The target is a MoaD/ThiS family protein from Chloroflexota.

Target sequence: MRPKVKFILAGLLSKYAQGRREVEIEGGLTVERALEVLGIPSPMVGIVLVNGVQVTKDYFLQGDEVVKLVPLIGGG

Starting nanobody, numbered sequentially along the chain: EVQLVESGGGLVQAGESLRLSCAASGSISNILAYGWYRQPPGKQREGVAAIESEGPTSYAESVKGRFAISKANAKNTVYLQMNSLRPEDTAVYYCKVFLAGGSYWGQGTQVTVSS

Backbone model:
Amino acid sequence: MRPKVKFILAGLLSKYAQGRREVEIEGGLTVERALEVLGIPSPMVGIVLVNGVQVTKDYFLQGDEVVKLVPLIGGG
Amino acid sequence: EVQLVESGGGLVQAGESLRLSCAASGSISNILAYGWYRQPPGKQREGVAAIESEGPTSYAESVKGRFAISKANAKNTVYLQMNSLRPEDTAVYYCKVFLAGGSYWGQGTQVTVSS
């Protein structure tokens, strides 16, 4: 059993988690895959912070990380 | 239960354009957003573009300025206009609808861009 990863959903992103601002899922996946599991549209996420450090969506989450998801500012 | 039907894929040459469509039907109550995703050969599926029901759009950095997402609310349909296509845009393209109670994937449509 892998430890859980805590996701902090900034701003409008919480609407995809039924209003929750924090959600947890099991580690052992990339950020991109985690967004699919959480039901968050990947293009809506502009910045990913793992333990305070910006990473790409290909970053592999082992477990026990705190991941902040910041919505993209400004349309595309 | 929701069904998604994509169309508009095909084979094109680099520099050409394609327009994808995705029509949602079934038990649709309140759509939060639509998304387009793609899975290149041998790679993980990745997000391409999203449009919220209120209108705001978002794009992957690799497609900004070339792709445009739009929707027709009355038809529960989302579109992806793909301009200036490159061989690296070759992928199976999927639409996804986000509802308050869950999300649904389409079956995918192949886009192949030859050099």
């Amino acid at each position: 059993m892998r430890p859980k990863v805590k996701f902090i959903l900034a701003g409008l992103l919480s609407k995809y988690a039924q209003g929750r601002r924090e959600v947890e899922i099991e580690g052992g996946l990339t950020v991109e895959r985690a967004l699919e599991v959480l039901g968050i549209p990947s293009p809506m996420v502009g910045i990913v912070l793992v333990n305070g450090v910006q990473v790409t969506k290909d970053y592999f989450l082992q477990g026990d990380e705190v991941v902040k998801l910041v919505p993209l500012i400004g349309g595309g | 239960e929701v069904q998604l039907v994509e169309s508009g894929g095909g084979l094109v040459q680099a520099g050409e354009s394609l327009r994808l469509s995705c029509a949602a039907s079934g038990s649709i109550s309140n759509i939060l957003a639509y998304g387009w995703y793609r899975q290149p050969p041998g790679k993980q599926r990745e997000g391409v573009a999203a449009i919220e029901s209120e209108g705001p759009t978002s794009y992957a950095e690799s497609v900004k300025g070339r792709f445009a997402i739009s929707k027709a609310n009355a038809k529960n349909t989302v579109y992806l206009q793909m301009n200036s296509l490159r061989p690296e845009d070759t992928a199976v393209y999927y639409c996804k609808v986000f509802l308050a109670g869950g999300s649904y994937w389409g079956q995918g449509t192949q886009v192949t861009v030859s050099s």

All structures and binding outcomes here are computed predictions, not measurements.

Round 1 tests K96R in CDR3, where the binder's Lys96 only grazes target Glu36. Predicted binding is reduced, so the starting design remains the reference. The variant has no reliable pose, and the lysine's faint contact does little to explain the loss.

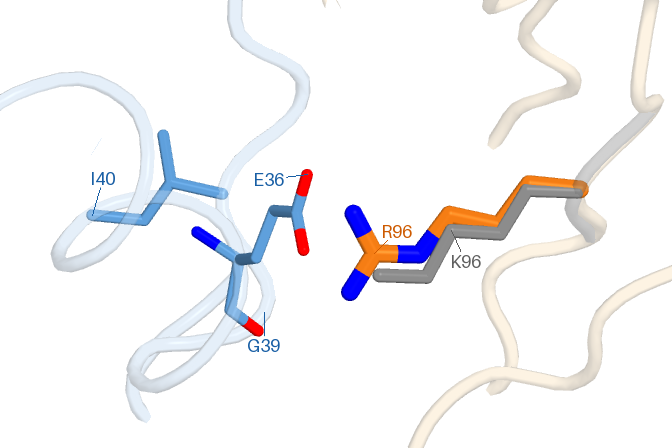
K96R overlaid on the reference pose, with the old side chain gray, the new one orange and target Glu36, Gly39 and Ile40 blue. Here and below, any dashes link polar atoms that lie close in one sampled model; the text follows the consensus of the predictions, so the two can differ.

Round 2 makes the change S58L in CDR2. Ser58 lies against Pro43 and Met44, in a helical stretch of the target. The variant ranks worse and cannot be placed with confidence. Leucine could suit these nonpolar neighbours chemically, but it may need more room than they leave.

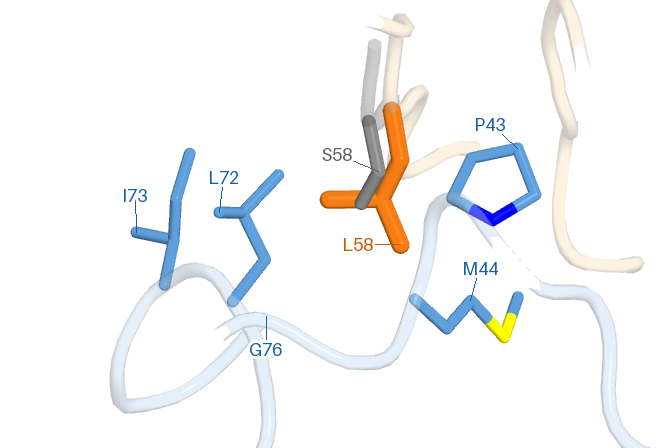
S58L beside target Pro43, Met44 and Leu72.

In round 3, K96Y puts an aromatic ring in place of the lysine that brushes target Glu36. The change is predicted to be deleterious. No dependable pose emerges, leaving open whether the added bulk or the lost charge is responsible.

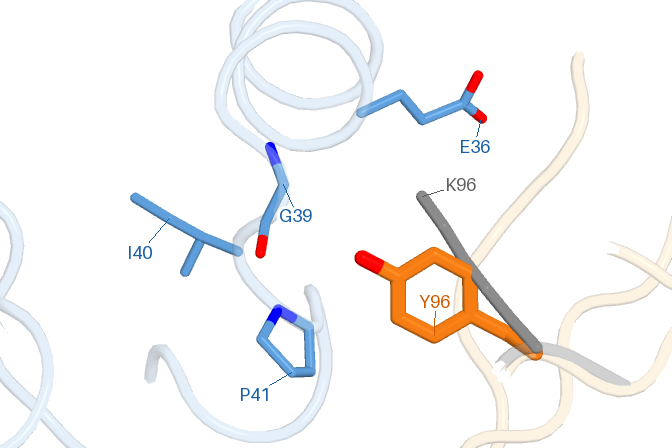
K96Y overlaid on the reference pose, near target Glu36, Gly39, Ile40 and Pro41.

Round 4 moves to CDR1 with A33V, at an alanine that rests against target Tyr16. Predicted binding is reduced. The valine's contacts are uncertain, but its branched side chain may crowd a tyrosine that alanine's methyl group already reaches.

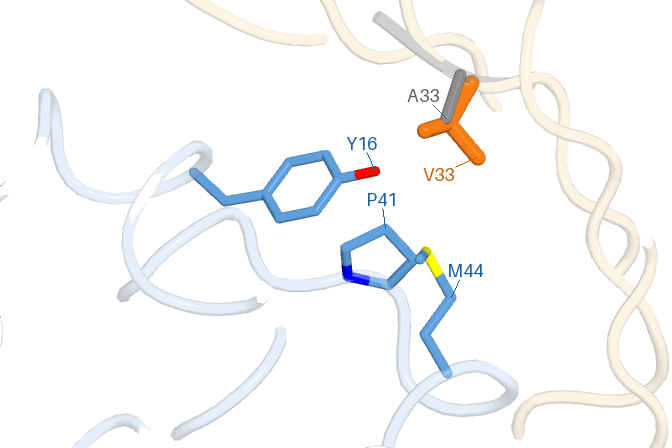
A33V with target Tyr16, Pro41 and Met44.

Round 5 tries F98M in CDR3. Phe98 sits against a patch formed by target Tyr16 and the loop residues Gly39, Ile40 and Pro41. The variant ranks worse, with no well-defined binding mode. Methionine is also hydrophobic, but a flexible chain probably covers this patch less well than a flat ring.

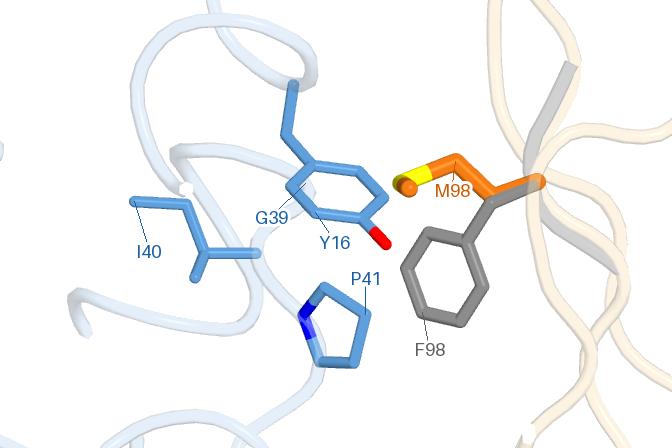
F98M overlaid on the reference pose, with target Tyr16, Gly39, Ile40 and Pro41.

Round 6 introduces E52H in CDR2, where Glu52 forms a salt bridge with target Lys15 and leans on target Met44. Predicted binding is reduced, and the pose is uncertain. A mostly uncharged histidine would not be expected to replace the carboxylate as the lysine's partner.

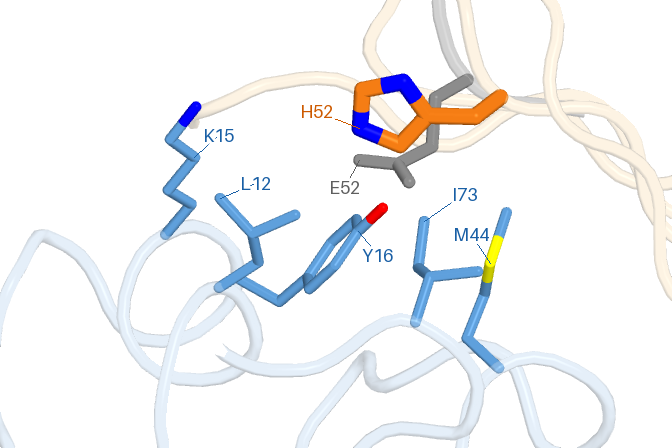
E52H near target Lys15, Tyr16 and Met44.

Round 7 tests Y59V, also in CDR2. Tyr59 makes only glancing contact with target Pro43, Leu72 and Gly76. The variant ranks better and becomes the reference. Val59 has no persistent contact with the target, but other binder residues adjust: Gln44 now meets target Glu32, Glu52 gains a hydrogen bond to target Tyr16, and Ser58 loses its packing against target Pro43. The benefit seems indirect, perhaps because removing the ring lets the binder settle differently.

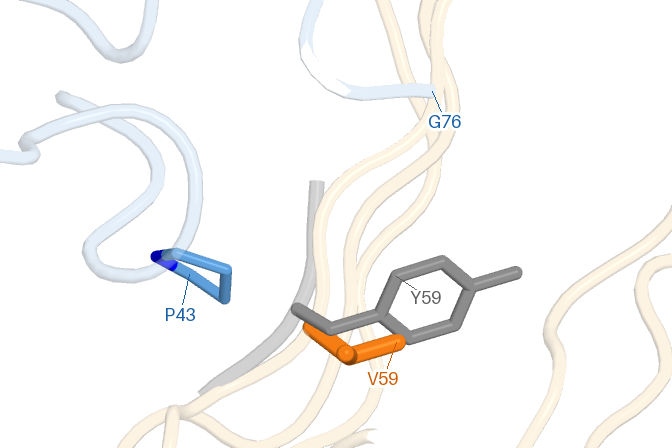
Y59V with target Pro43 and Gly76.

Round 8 adds S58Q to this reference, in which Ser58 hydrogen-bonds to the backbone of target Pro43 and touches target Met44. Predicted binding is sharply reduced, and no trustworthy pose is found. Glutamine can also form hydrogen bonds, so its length is the likelier problem, in line with the leucine result.

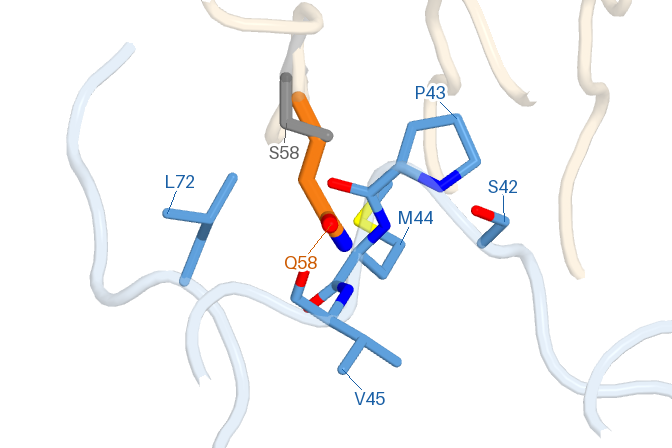
S58Q overlaid on the reference pose, near target Ser42, Pro43 and Met44.

In round 9, P56N replaces a CDR2 proline that just reaches target Met44. Predicted binding is improved, and the reference becomes Y59V+P56N. Asn56 only skims target Met44 and Gly74, while binder Ser58 regains its packing against target Pro43. Releasing proline's backbone constraint may help the loop sit against the target.

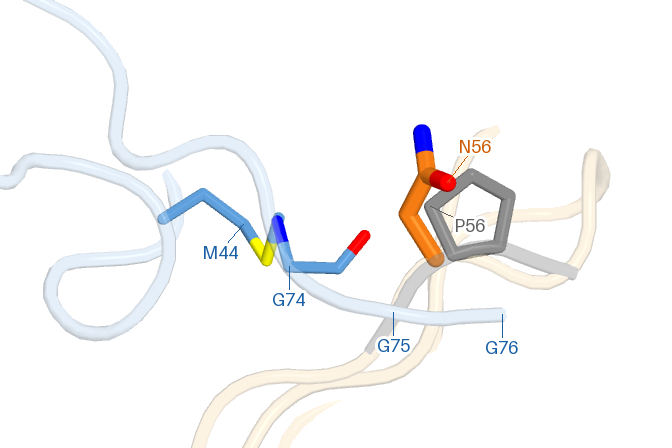
P56N beside target Met44, Gly74, Gly75 and Gly76.

Round 10 tries E52D. Glu52 now pairs with target Lys15, hydrogen-bonds to Tyr16 and lies against Met44. The variant ranks far worse, and its placement is unresolved. Aspartate keeps the charge but is one methylene shorter, which suggests that the carboxylate needs glutamate's reach to engage its partners.

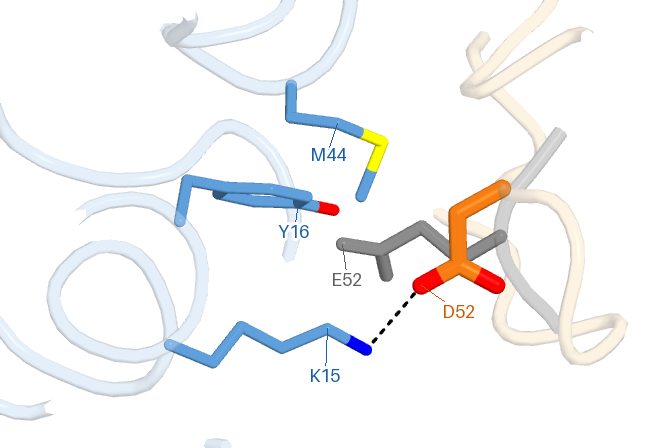
E52D with target Lys15, Tyr16 and Met44.

Round 11 makes the change F98E, exchanging the ring that covers target Tyr16, Gly39, Ile40 and Pro41 for an acid. This is predicted to be strongly deleterious. The new contacts cannot be assigned, but a charge on this largely nonpolar patch would probably give up water without finding a partner.

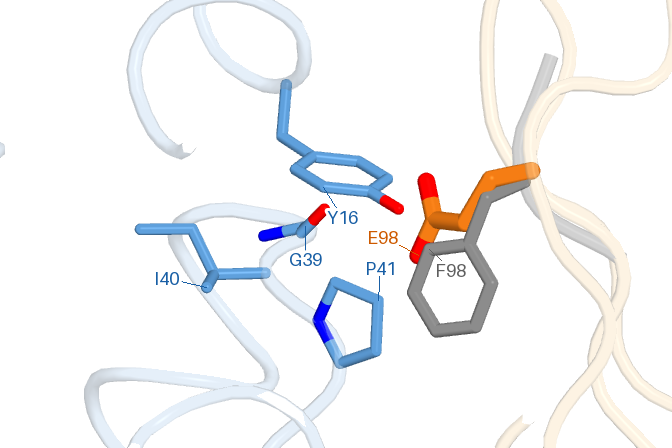
F98E overlaid on the reference pose, facing target Tyr16, Gly39, Ile40 and Pro41.

Round 12 tests L32W in CDR1, where Leu32 makes nonpolar contact with target Tyr16. Predicted binding is greatly reduced, with no reliable pose. Although tryptophan can stack with tyrosine, its double ring may be too large here, echoing the enlargement of neighbouring Ala33.

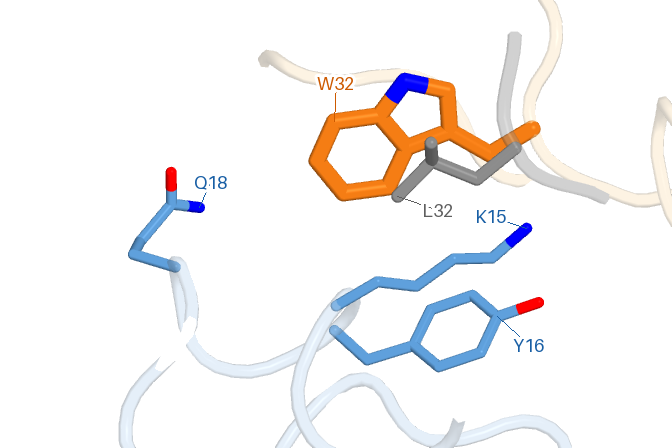
L32W near target Lys15, Tyr16 and Gln18.

In round 13, E52I puts a branched hydrophobic residue in place of the glutamate that engages target Lys15, Tyr16 and Met44. The variant ranks far worse and has no convincing bound arrangement. Isoleucine might suit the methionine, but its side chain can supply neither the salt bridge nor the hydrogen bond.

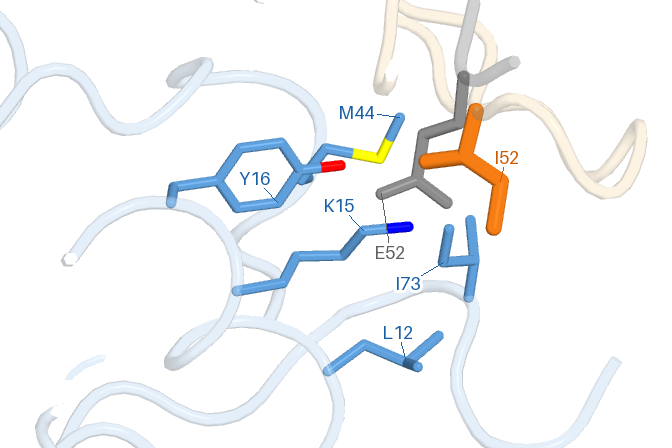
E52I among target Leu12, Lys15, Tyr16, Met44 and Ile73.

Round 14 tries F98L at the phenylalanine spanning target Tyr16 and the loop from Gly39 to Pro41. A large reduction in predicted binding follows, and the leucine's contacts are uncertain. Together with the methionine result, this suggests that hydrophobicity alone is insufficient and that the ring's size and shape matter.

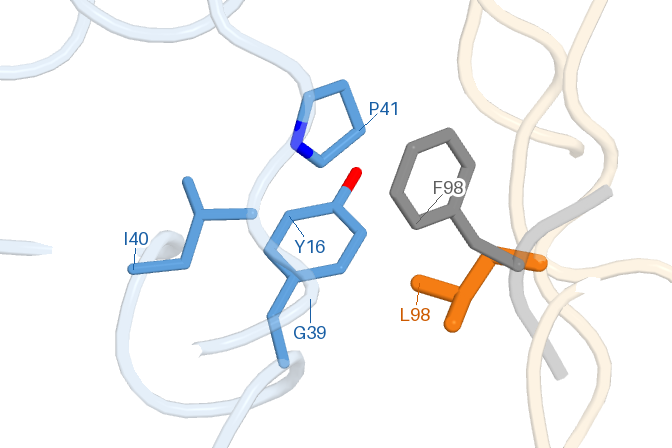
F98L with target Tyr16, Gly39, Ile40 and Pro41.

Round 15 introduces S58G. Ser58 contacts target Pro43 and Met44 and hydrogen-bonds to the proline's backbone. Predicted binding is greatly improved, making Y59V+P56N+S58G the reference. Gly58 only lightly touches target Pro43, Met44 and Leu72, and binder Gln44 loses a hydrogen bond to target Asp58. These contacts do not explain the gain. Glycine may relieve crowding or allow a more suitable backbone shape, and crowding would also fit the leucine and glutamine results.

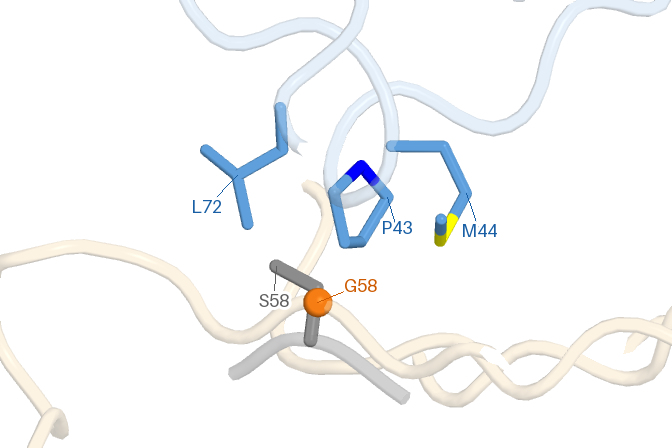
S58G beside target Pro43, Met44 and Leu72.

Round 16 tests G58I, adding a branched side chain where glycine skims target Pro43, Met44 and Leu72. The variant ranks far worse and cannot be positioned reliably. Larger residues here have fared poorly whether polar or nonpolar, which points to limited space.

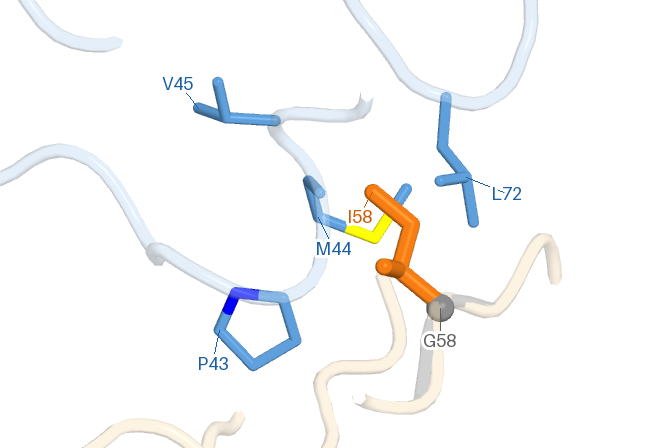
G58I overlaid on the reference pose, near target Pro43, Met44, Val45 and Leu72.

Round 17 makes the change E52S, placing a small polar residue where glutamate contacts target Lys15, Tyr16 and Met44. It is predicted to be strongly deleterious. Ser52 scarcely reaches those residues, and both the salt bridge and the hydrogen bond disappear. Binder Leu32 picks up contact with target Lys15, while binder Phe98 loses target Tyr16. Glu52 may therefore help organize the neighbouring contacts as well as making its own.

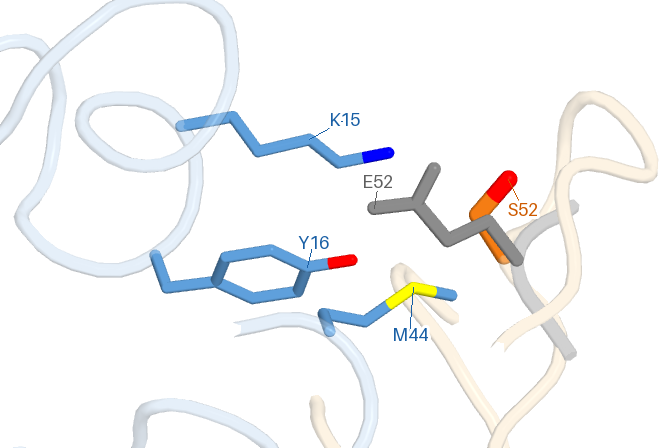
E52S with target Lys15, Tyr16 and Met44.

Round 18 tries K96H, with Lys96 still in marginal contact with target Glu36. Predicted binding is reduced, and the reference stands. His96 makes no consistent contact with the target. A weak attraction to the glutamate may be lost, but arginine kept the charge and also ranked worse, so the preference for lysine remains largely unexplained.

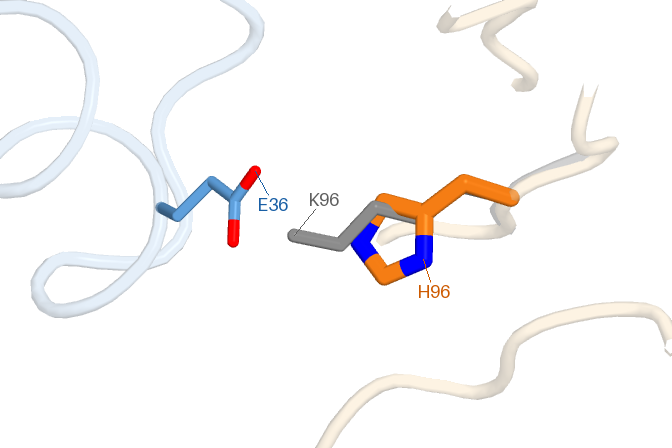
K96H near target Glu36.

The best design overall carries P56N+S58G+Y59V, all in CDR2. It ranks far better than the starting nanobody, and its interface is predicted with confidence.

Final sequence: EVQLVESGGGLVQAGESLRLSCAASGSISNILAYGWYRQPPGKQREGVAAIESEGNTGVAESVKGRFAISKANAKNTVYLQMNSLRPEDTAVYYCKVFLAGGSYWGQGTQVTVSS

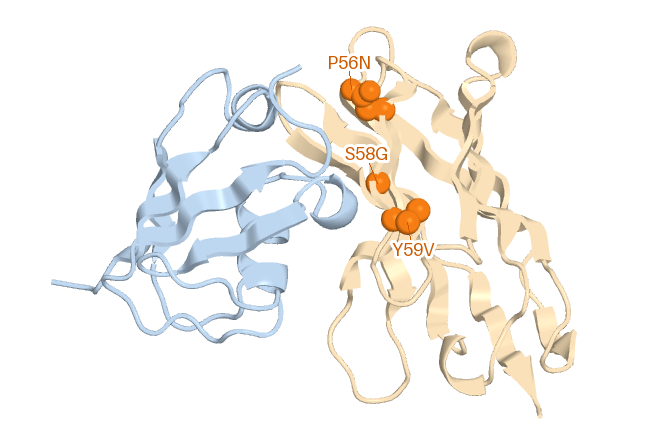
The final complex, with the target pale blue, the binder pale orange and the side chains that differ from the start as orange spheres.

The predictions favor a binder that engages the target surface around Lys15, Tyr16 and the stretch from Gly39 to Met44. Binder position 52 calls for glutamate, which has the charge and length to pair with target Lys15, hydrogen-bond to Tyr16 and lie against Met44. Position 98 does best with phenylalanine's flat ring on the adjoining nonpolar patch. Binder Leu32 and Ala33 meet target Tyr16 with modest hydrophobic side chains, and lysine is the preferred residue of those tried at 96.

Other modelled contacts come from positions that are never varied, so their importance is untested. Binder Glu54 and Arg45 form salt bridges with target Lys15 and Glu36 respectively, although Arg45 also sits near the like charge of target Arg33. Binder Ala50 rests against target Pro43 and Met44, and binder Trp105 against target Glu36. From the framework, Tyr37 hydrogen-bonds to the backbone of target Ser42, Gln44 to target Thr30, and the Gly47 backbone to target Glu32 and Ser42.

At the CDR2 edge of the interface, the predictions favor glycine at 58, asparagine at 56 and valine at 59. These residues make little direct contact and probably help by letting the rest of the binder fit. The predictions argue against bulk at 58, larger residues at 32 or 33, a shorter or uncharged residue at 52, and an aliphatic or acidic replacement for the ring at 98.